# Recognition of archaeal Rpo11 by an antibody Fv

A glutamate projects from a loop of Rpo11, a subunit of the archaeal DNA-directed RNA polymerase, into the site examined here. Around it lie further loops, the ends of strands and a helix bearing lysines. The binder is an antibody Fv, altered by one or two replacements at a time. Every structure and outcome described comes from computation, not measurement.

Target sequence: MKVKVVENKTNELKVELDDSTICEALRKELWEDKALVQASYSRKHPIENPILLIQTEGKSAKKALQDAVARLEKKNDEFAKALKAAVK

Starting Fv: VH: QVQLQQPGAELVKPGASVKLSCKASGYTFKDYMLNWVKQRPGQGLEWIGNIDSFEPNENYNEKFKRKATLTVDTSSSTAYMQLSSLTSDDSAVYYCVRDYGTKDFRLYWGQGTLVTVSA VL: DIVMTQAAPSVSVTPGESVSISCRSSKSLQYGNRSRAVYWFLQRPGQSPQLLIYRASNRASGVPDRFSGSGSGTAFTLRISRVEAEDVGVYYCLQRSYASRTFGAGTKLELK

Computed backbone of the complex, before any changes:
């Protein structure tokens, strides 16, 4: 997994990600934050990595992204626990 | 409960500097930006600037770039604004304001610090 | 800088009636995909300002539904229906474009 910061302003962050699935998961998770104004991604060319755009109010875009990552980590742990219980 | 504790008043002399404090409690300090707002007696509100308490990064109203300096101390959950080269025009109430964020669309205002610049 | 103009310095209203307060920006307001970066505050006498409306039309938490916001581009309106004595104070609009923010001069609401 590679992450490249393309734009880094307090309330506007653009990151290039080399995984479209993670990019979509982050986009959806970011919208759970009430400070979020925009979360979307696009590619200049079909074979290029997506660039995730994050715009916020009230908290920084970097903080919002890190919080979204933390929530995804928690969701993954909860899924692993539930799967273990279900397949016993 | 969210609280922003500011000193009630500061009396200062022309030409001096003052450092106003805003001690935050009742929330995760790093999750929210803090704004500073000026209100001269009987007048309207002016936005001075804000600061990201997660990774300090300041934004200023052009009018205040040479007047105000914003900082944070994350270990004490305290934001500071230093006002320099004070004149009578700087006599005002100064509010710190926690922006809204993750959980709801609530802004929390401190009680304000009345700064009086007098010889 | 974006200038926010509240043309009326004051309005008088009979309790129970409705009033509208106008705010115009010197430029069309946008912030990301969400246009209308206009916010409304009430400052009651002797109190700190209170957020009423964010992003032009959304009520902040705990704000009664008799407060509503509308507008886009350069023209924005706060409407207060069934005005009560506790609504007395000064109303400010604010623009929150990216790095800068500008308040209007305020409109004082008084009861007749």

Antibody residues are marked HC (heavy chain) or LC (light chain) and numbered sequentially along each chain; unmarked residues belong to the target. Each design is made from, and compared with, the baseline, meaning the best design so far. At the outset, the glutamate, Glu57, meets HC Tyr100, LC Tyr39 and LC Arg55, while CDR-H1 and CDR-H2 face Thr10 and the stretch from Gly58 to Asp67.

Design 1. HC F105I replaces a CDR-H3 phenylalanine that rests against Lys34, and LC Y39F removes the CDR-L1 hydroxyl that hydrogen-bonds to Glu57. The pair is predicted to be tolerated, with no gain, and the baseline stands. HC Ile105 still meets Lys34, whereas LC Phe39 only grazes Glu57. The lost hydrogen bond may be dispensable, or offset by new packing of HC Asp31 against Lys63 and HC Asp52 against Thr10.

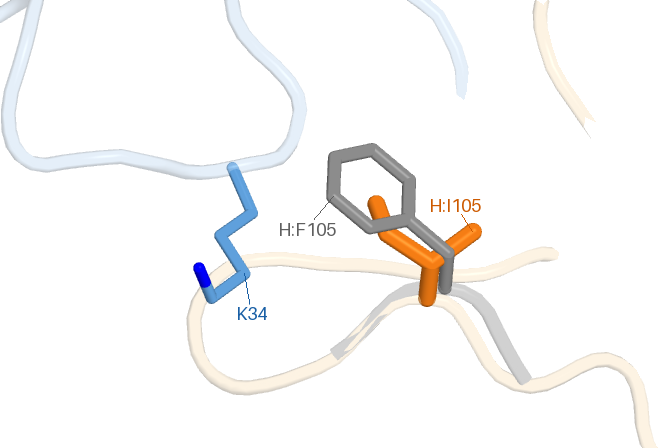
HC F105I beside Lys34, with the old side chain in gray, the new one in orange and the target in blue. Only one of the repeated predictions is pictured each time, with dashes for its possible hydrogen bonds; the discussion ignores those that don't recur across predictions.

Design 2. HC D99G and HC Y100V alter neighbors in CDR-H3. The aspartate lies against Gly58, and the tyrosine both touches and hydrogen-bonds to Glu57. This combination is predicted to diminish binding and is dropped. No reliable binding arrangement emerges. Trimming both side chains may leave the target loop unsupported, but their effects cannot be separated.

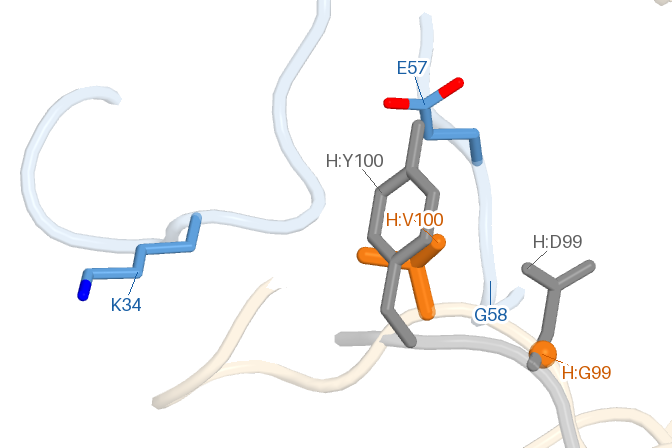
HC D99G and HC Y100V near Lys34, Glu57 and Gly58.

Design 3. HC Y100G alone removes the ring and hydroxyl that engage Glu57. The replacement is predicted to be harmful, so the starting Fv remains the baseline. Again the complex cannot be modelled with confidence. In this version of CDR-H3, the tyrosine may be needed to hold the loop against the target.

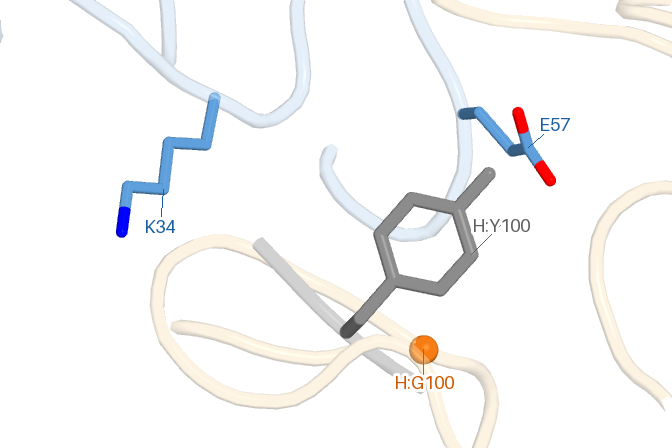
HC Y100G with Lys34 and Glu57.

Design 4. HC M33F replaces a CDR-H1 methionine that nestles among Thr10, Gly58 and Lys59, its backbone hydrogen-bonded to that of Gly58. HC D99E lengthens the aspartate beside the same glycine. Together they are predicted to be damaging, and neither is kept. The model finds no dependable placement for the Fv. Added bulk around Gly58 is a plausible cause, though either replacement could be responsible.

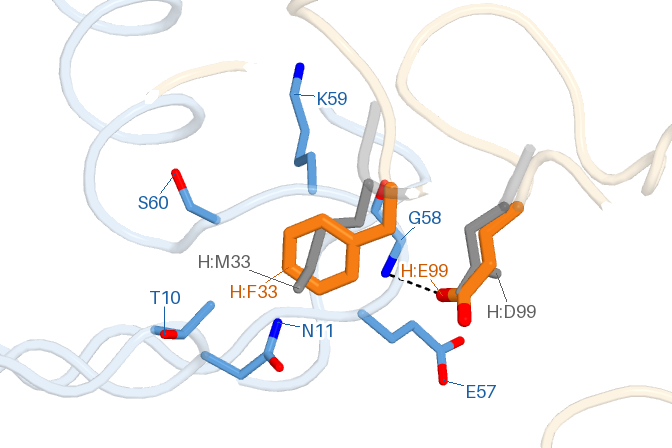
HC M33F and HC D99E near Thr10 and the segment from Glu57 to Ser60.

Design 5. HC G101L and HC K103R change CDR-H3 residues that make only glancing contact, the glycine with Asp33, Lys34 and Ala35, and the lysine with Lys34. The pair is predicted to boost binding and becomes the baseline. HC Leu101 fits against Lys34, Ala35 and Gly58. HC Arg103 lies along Lys34, pairs with it backbone to backbone, and hydrogen-bonds to the backbone of Trp31 and Asp33. Between them, HC Thr102 leaves Asp33 for Ala35. The gain probably reflects nonpolar surface being buried and exposed backbone finding partners, although this design cannot apportion the credit.

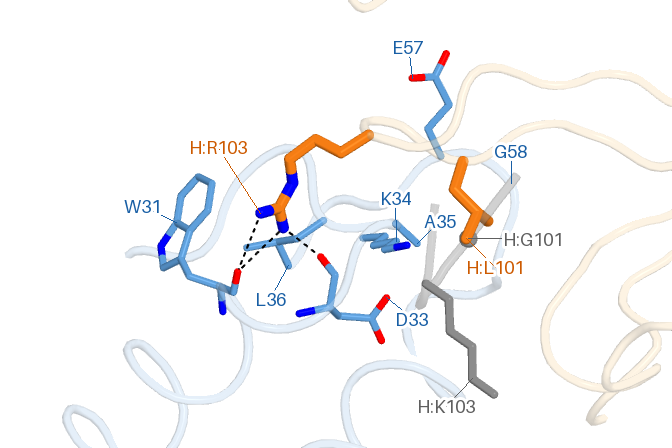
HC G101L and HC K103R with Gly58 and the segment from Trp31 to Leu36.

Design 6. HC K30E reverses the charge of a CDR-H1 lysine that just brushes Lys63. It is predicted to be harmless but no improvement, and is not adopted. The glutamate settles against Lys63 without forming a salt bridge. Charge complementarity at this edge, probably exposed to water, seems to be worth little.

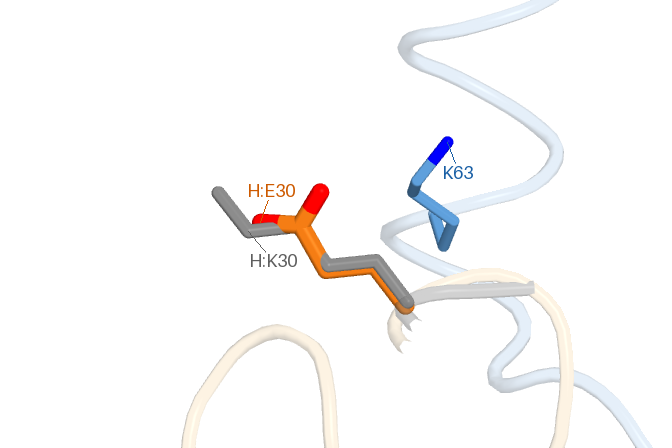
HC K30E beside Lys63.

Design 7. LC R55K exchanges the CDR-L2 arginine that forms a salt bridge with Glu57 for another basic residue. Predicted binding is essentially unchanged, and the baseline keeps its arginine. Lysine makes the same salt bridge, suggesting that either positive group can serve.

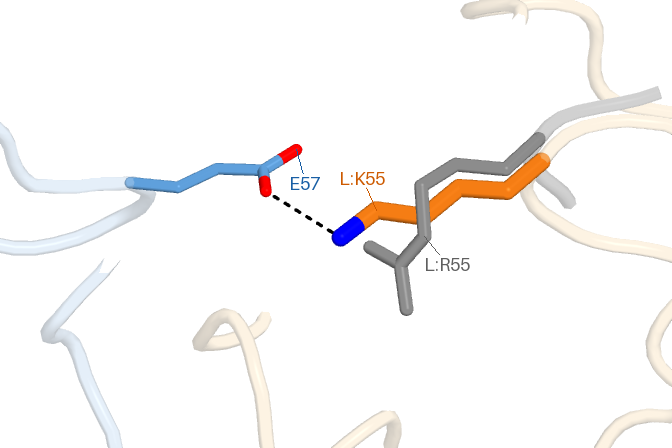
LC R55K beside Glu57.

Design 8. LC Y39R puts a positive charge in place of the tyrosine hydrogen-bonded to Glu57. The replacement is predicted to be severely damaging and is discarded. No trustworthy complex results, so contacts offer no explanation. Glu57 already has LC Arg55 as a partner, and a further long cation may fit poorly where a ring sat.

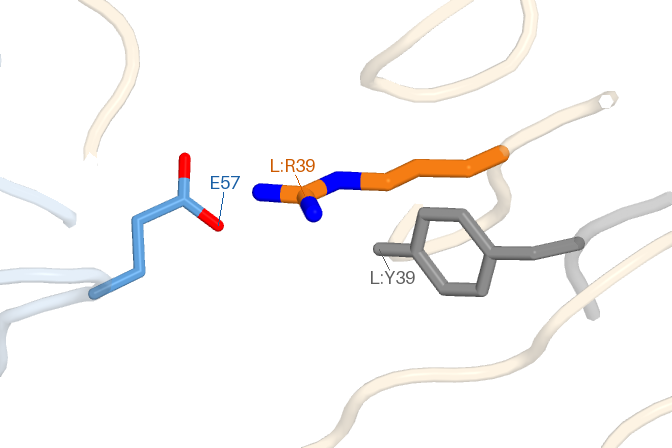
LC Y39R beside Glu57.

Design 9. LC Y98E replaces a CDR-L3 tyrosine that lies across Lys9, Asn11 and Glu12 and hydrogen-bonds to the backbone of the latter two. The change is predicted to be tolerated, leaving the baseline as it is. The glutamate gives up those contacts and sits near the like charge of Glu12. That this costs so little suggests a peripheral position.

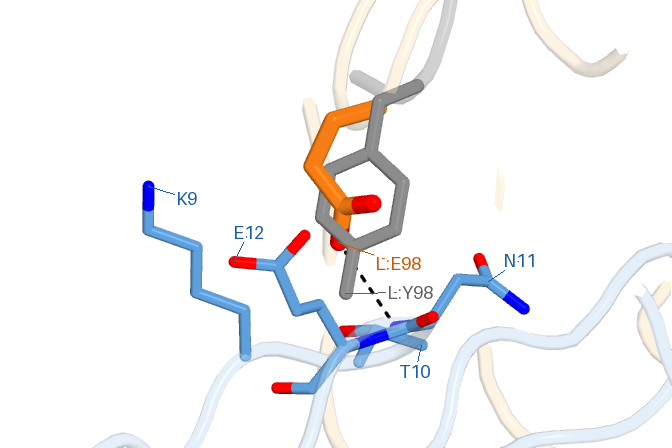
LC Y98E with Lys9, Thr10, Asn11 and Glu12.

Design 10. HC M33L introduces a branched side chain where methionine touches Thr10, Gly58 and Lys59. This replacement is predicted to be advantageous and is carried forward. Leucine keeps those neighbors and the backbone hydrogen bond to Gly58, while HC Asn59 gains a hydrogen bond to Thr10. A shorter, less flexible side chain may seat the Fv better, although the nearly identical contacts leave the reason uncertain.

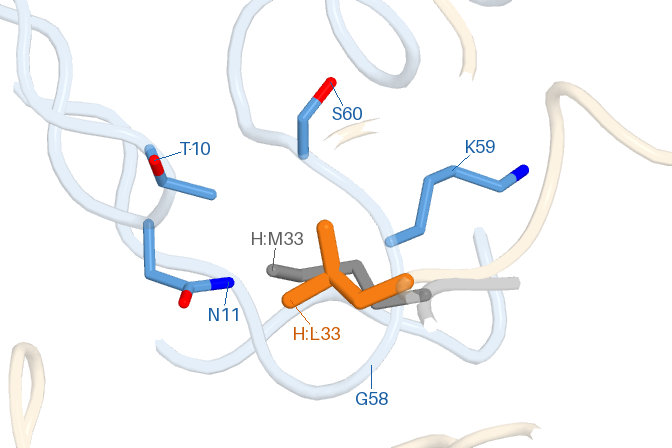
HC M33L among Thr10, Asn11, Gly58, Lys59 and Ser60.

Design 11. HC L33I moves the branch of the side chain lodged among Thr10, Gly58 and Lys59. It is predicted to be harmless, with no advantage, so leucine stays. Isoleucine reproduces both the packing and the backbone hydrogen bond. The position appears to suit a compact aliphatic residue of either shape.

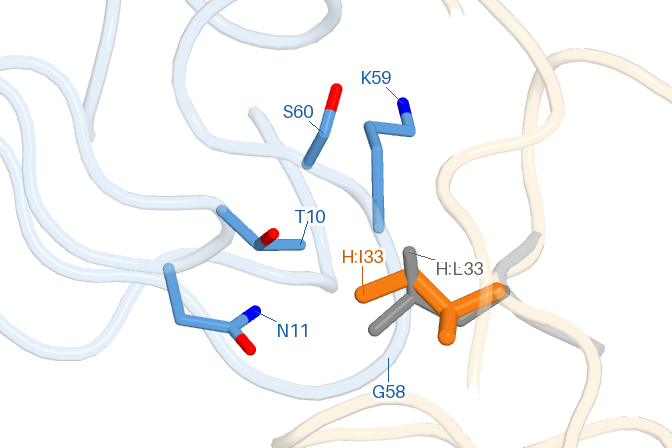
HC L33I among Thr10, Asn11, Gly58, Lys59 and Ser60.

Design 12. HC L101G restores the original glycine, removing the side chain that contacts Lys34, Ala35 and Gly58. The reversion is predicted to diminish binding sharply and is rejected. Glycine scarcely reaches Lys34 and Ala35, and HC Thr102 returns to Asp33 and Lys59, losing its hydrogen bond to the Ala35 backbone. Since HC Arg103 is still present, this isolates the leucine's contribution. It probably both fills the space between two target loops and positions its neighbor.

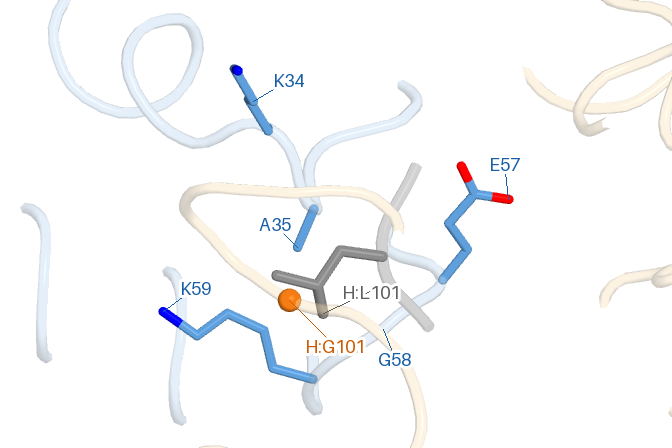
HC L101G with Lys34, Ala35, Glu57, Gly58 and Lys59.

Design 13. HC R103Q substitutes a shorter, neutral residue for the arginine that lies along Lys34 and bonds to the backbone of Trp31, Asp33 and Lys34. The predicted effect is harmful, and arginine is retained. Glutamine keeps only a faint contact with Lys34, and HC Thr102 parts from Val37. Arginine's reach and spread of hydrogen-bond donors probably suit the backbone carbonyls where the target helix ends.

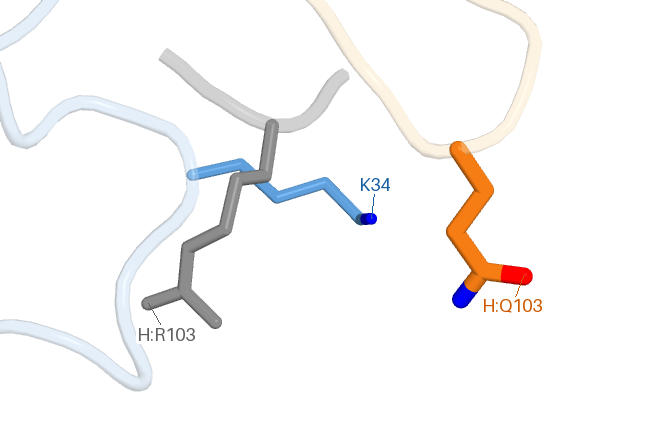
HC R103Q near Lys34, with the old binder laid onto the new pose.

Design 14. HC D99H places an imidazole ring where aspartate lies against Gly58. The replacement is predicted to be highly damaging, and the baseline is unchanged. The Fv finds no convincing position, as in the earlier designs carrying glycine or glutamate here. Only this design isolates the position, but all are consistent with a need for aspartate's particular size and charge.

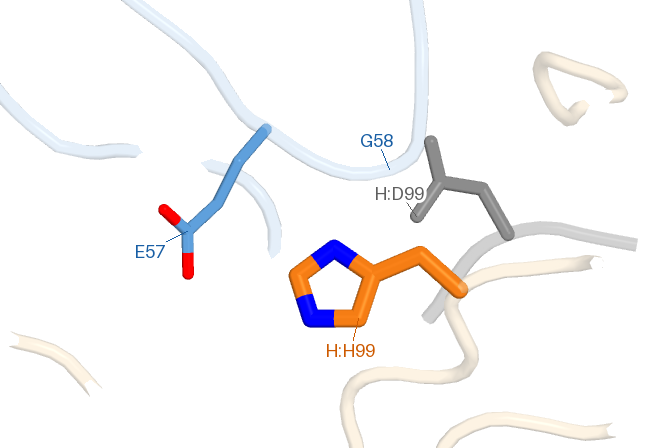
HC D99H near Glu57 and Gly58.

Design 15. LC Y39R again replaces the tyrosine hydrogen-bonded to Glu57, now in a baseline containing HC Leu33. It is predicted to diminish binding and is not kept. This time a complex is modelled, in which the arginine forms a salt bridge with Glu57 while HC Asp31 loses its own with Lys59. An added ion pair need not repay the loss of a ring, which phenylalanine preserved in design 1.

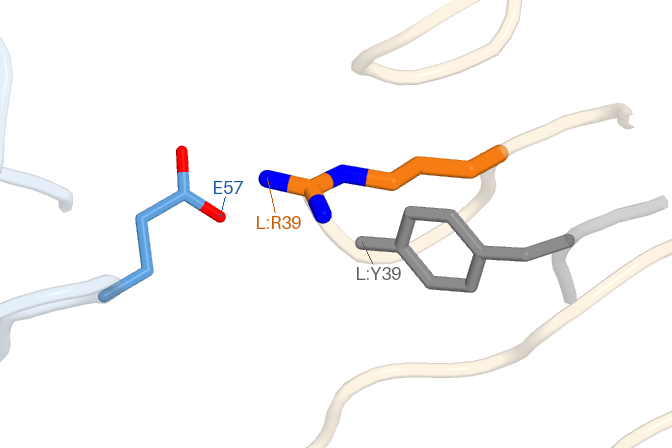
LC Y39R and the target's Glu57.

Design 16. In CDR-H2, HC E55D shortens the glutamate that forms a salt bridge with Lys62, and HC N59D puts a charge on the asparagine hydrogen-bonded to Thr10. The pair is predicted to be very harmful and is set aside. HC Asp55 keeps the salt bridge, and HC Asp59 touches Lys9 and bonds to both the side chain and backbone of Thr10. However, the whole Fv shifts, and HC Asp31 loses Lys59. Local gains may come at the expense of the overall fit, though neither replacement can be blamed individually.

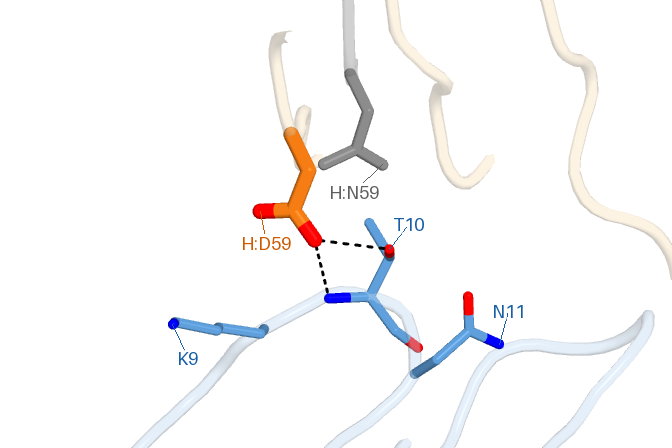
HC N59D with Lys9, Thr10 and Asn11.

Design 17. HC Y100G removes the CDR-H3 tyrosine, which in the present baseline rests against Glu57 without a hydrogen bond. Here the replacement is predicted to be helpful, and it is adopted. Glycine only skims Glu57 and Gly58, and HC Phe105 now lies against Glu57. The contrast with design 3 points to context: with HC Leu101, HC Arg103 and HC Leu33 in place, the tyrosine may no longer be needed for support, and its removal may let the loop settle.

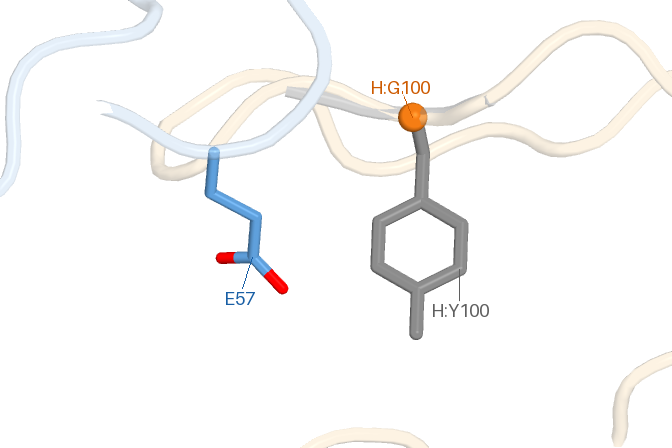
HC Y100G beside Glu57.

Design 17 is the best overall, carrying HC M33L, Y100G, G101L and K103R with an unchanged LC. Its predicted binding is far better than that of the starting Fv, although the modelled interface is only moderately confident.

Final Fv: VH: QVQLQQPGAELVKPGASVKLSCKASGYTFKDYLLNWVKQRPGQGLEWIGNIDSFEPNENYNEKFKRKATLTVDTSSSTAYMQLSSLTSDDSAVYYCVRDGLTRDFRLYWGQGTLVTVSA VL: DIVMTQAAPSVSVTPGESVSISCRSSKSLQYGNRSRAVYWFLQRPGQSPQLLIYRASNRASGVPDRFSGSGSGTAFTLRISRVEAEDVGVYYCLQRSYASRTFGAGTKLELK

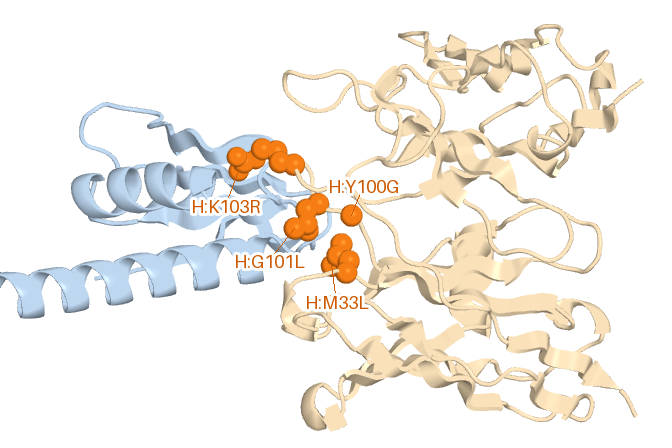
The final complex, with Rpo11 in pale blue, the Fv in pale orange and the side chains that differ from the start as orange spheres.

Against this target, the predictions favor a close fit to the loops containing Lys34 and Gly58. HC 101 calls for a nonpolar side chain such as leucine between them, and HC 103 for an arginine reaching the backbone of Trp31 and Asp33. HC 33 suits leucine or isoleucine, and HC 99 is best left as aspartate. Glycine at HC 100 is favored only in the Fv that already has the other adopted replacements.

Around Glu57, the models favor an aromatic residue at LC 39 and accept arginine or lysine at LC 55, with LC Arg96 also forming a salt bridge. HC Asp31, Asp52, Phe54 and Glu55 cover the stretch from Lys59 to Gln66, and HC Asn57 and Asn59 hydrogen-bond to Thr10. HC 30 and LC 98 are permissive. The predictions argue against glycine at HC 101, glutamine at HC 103, histidine at HC 99, arginine at LC 39, and aspartates introduced together at HC 55 and HC 59.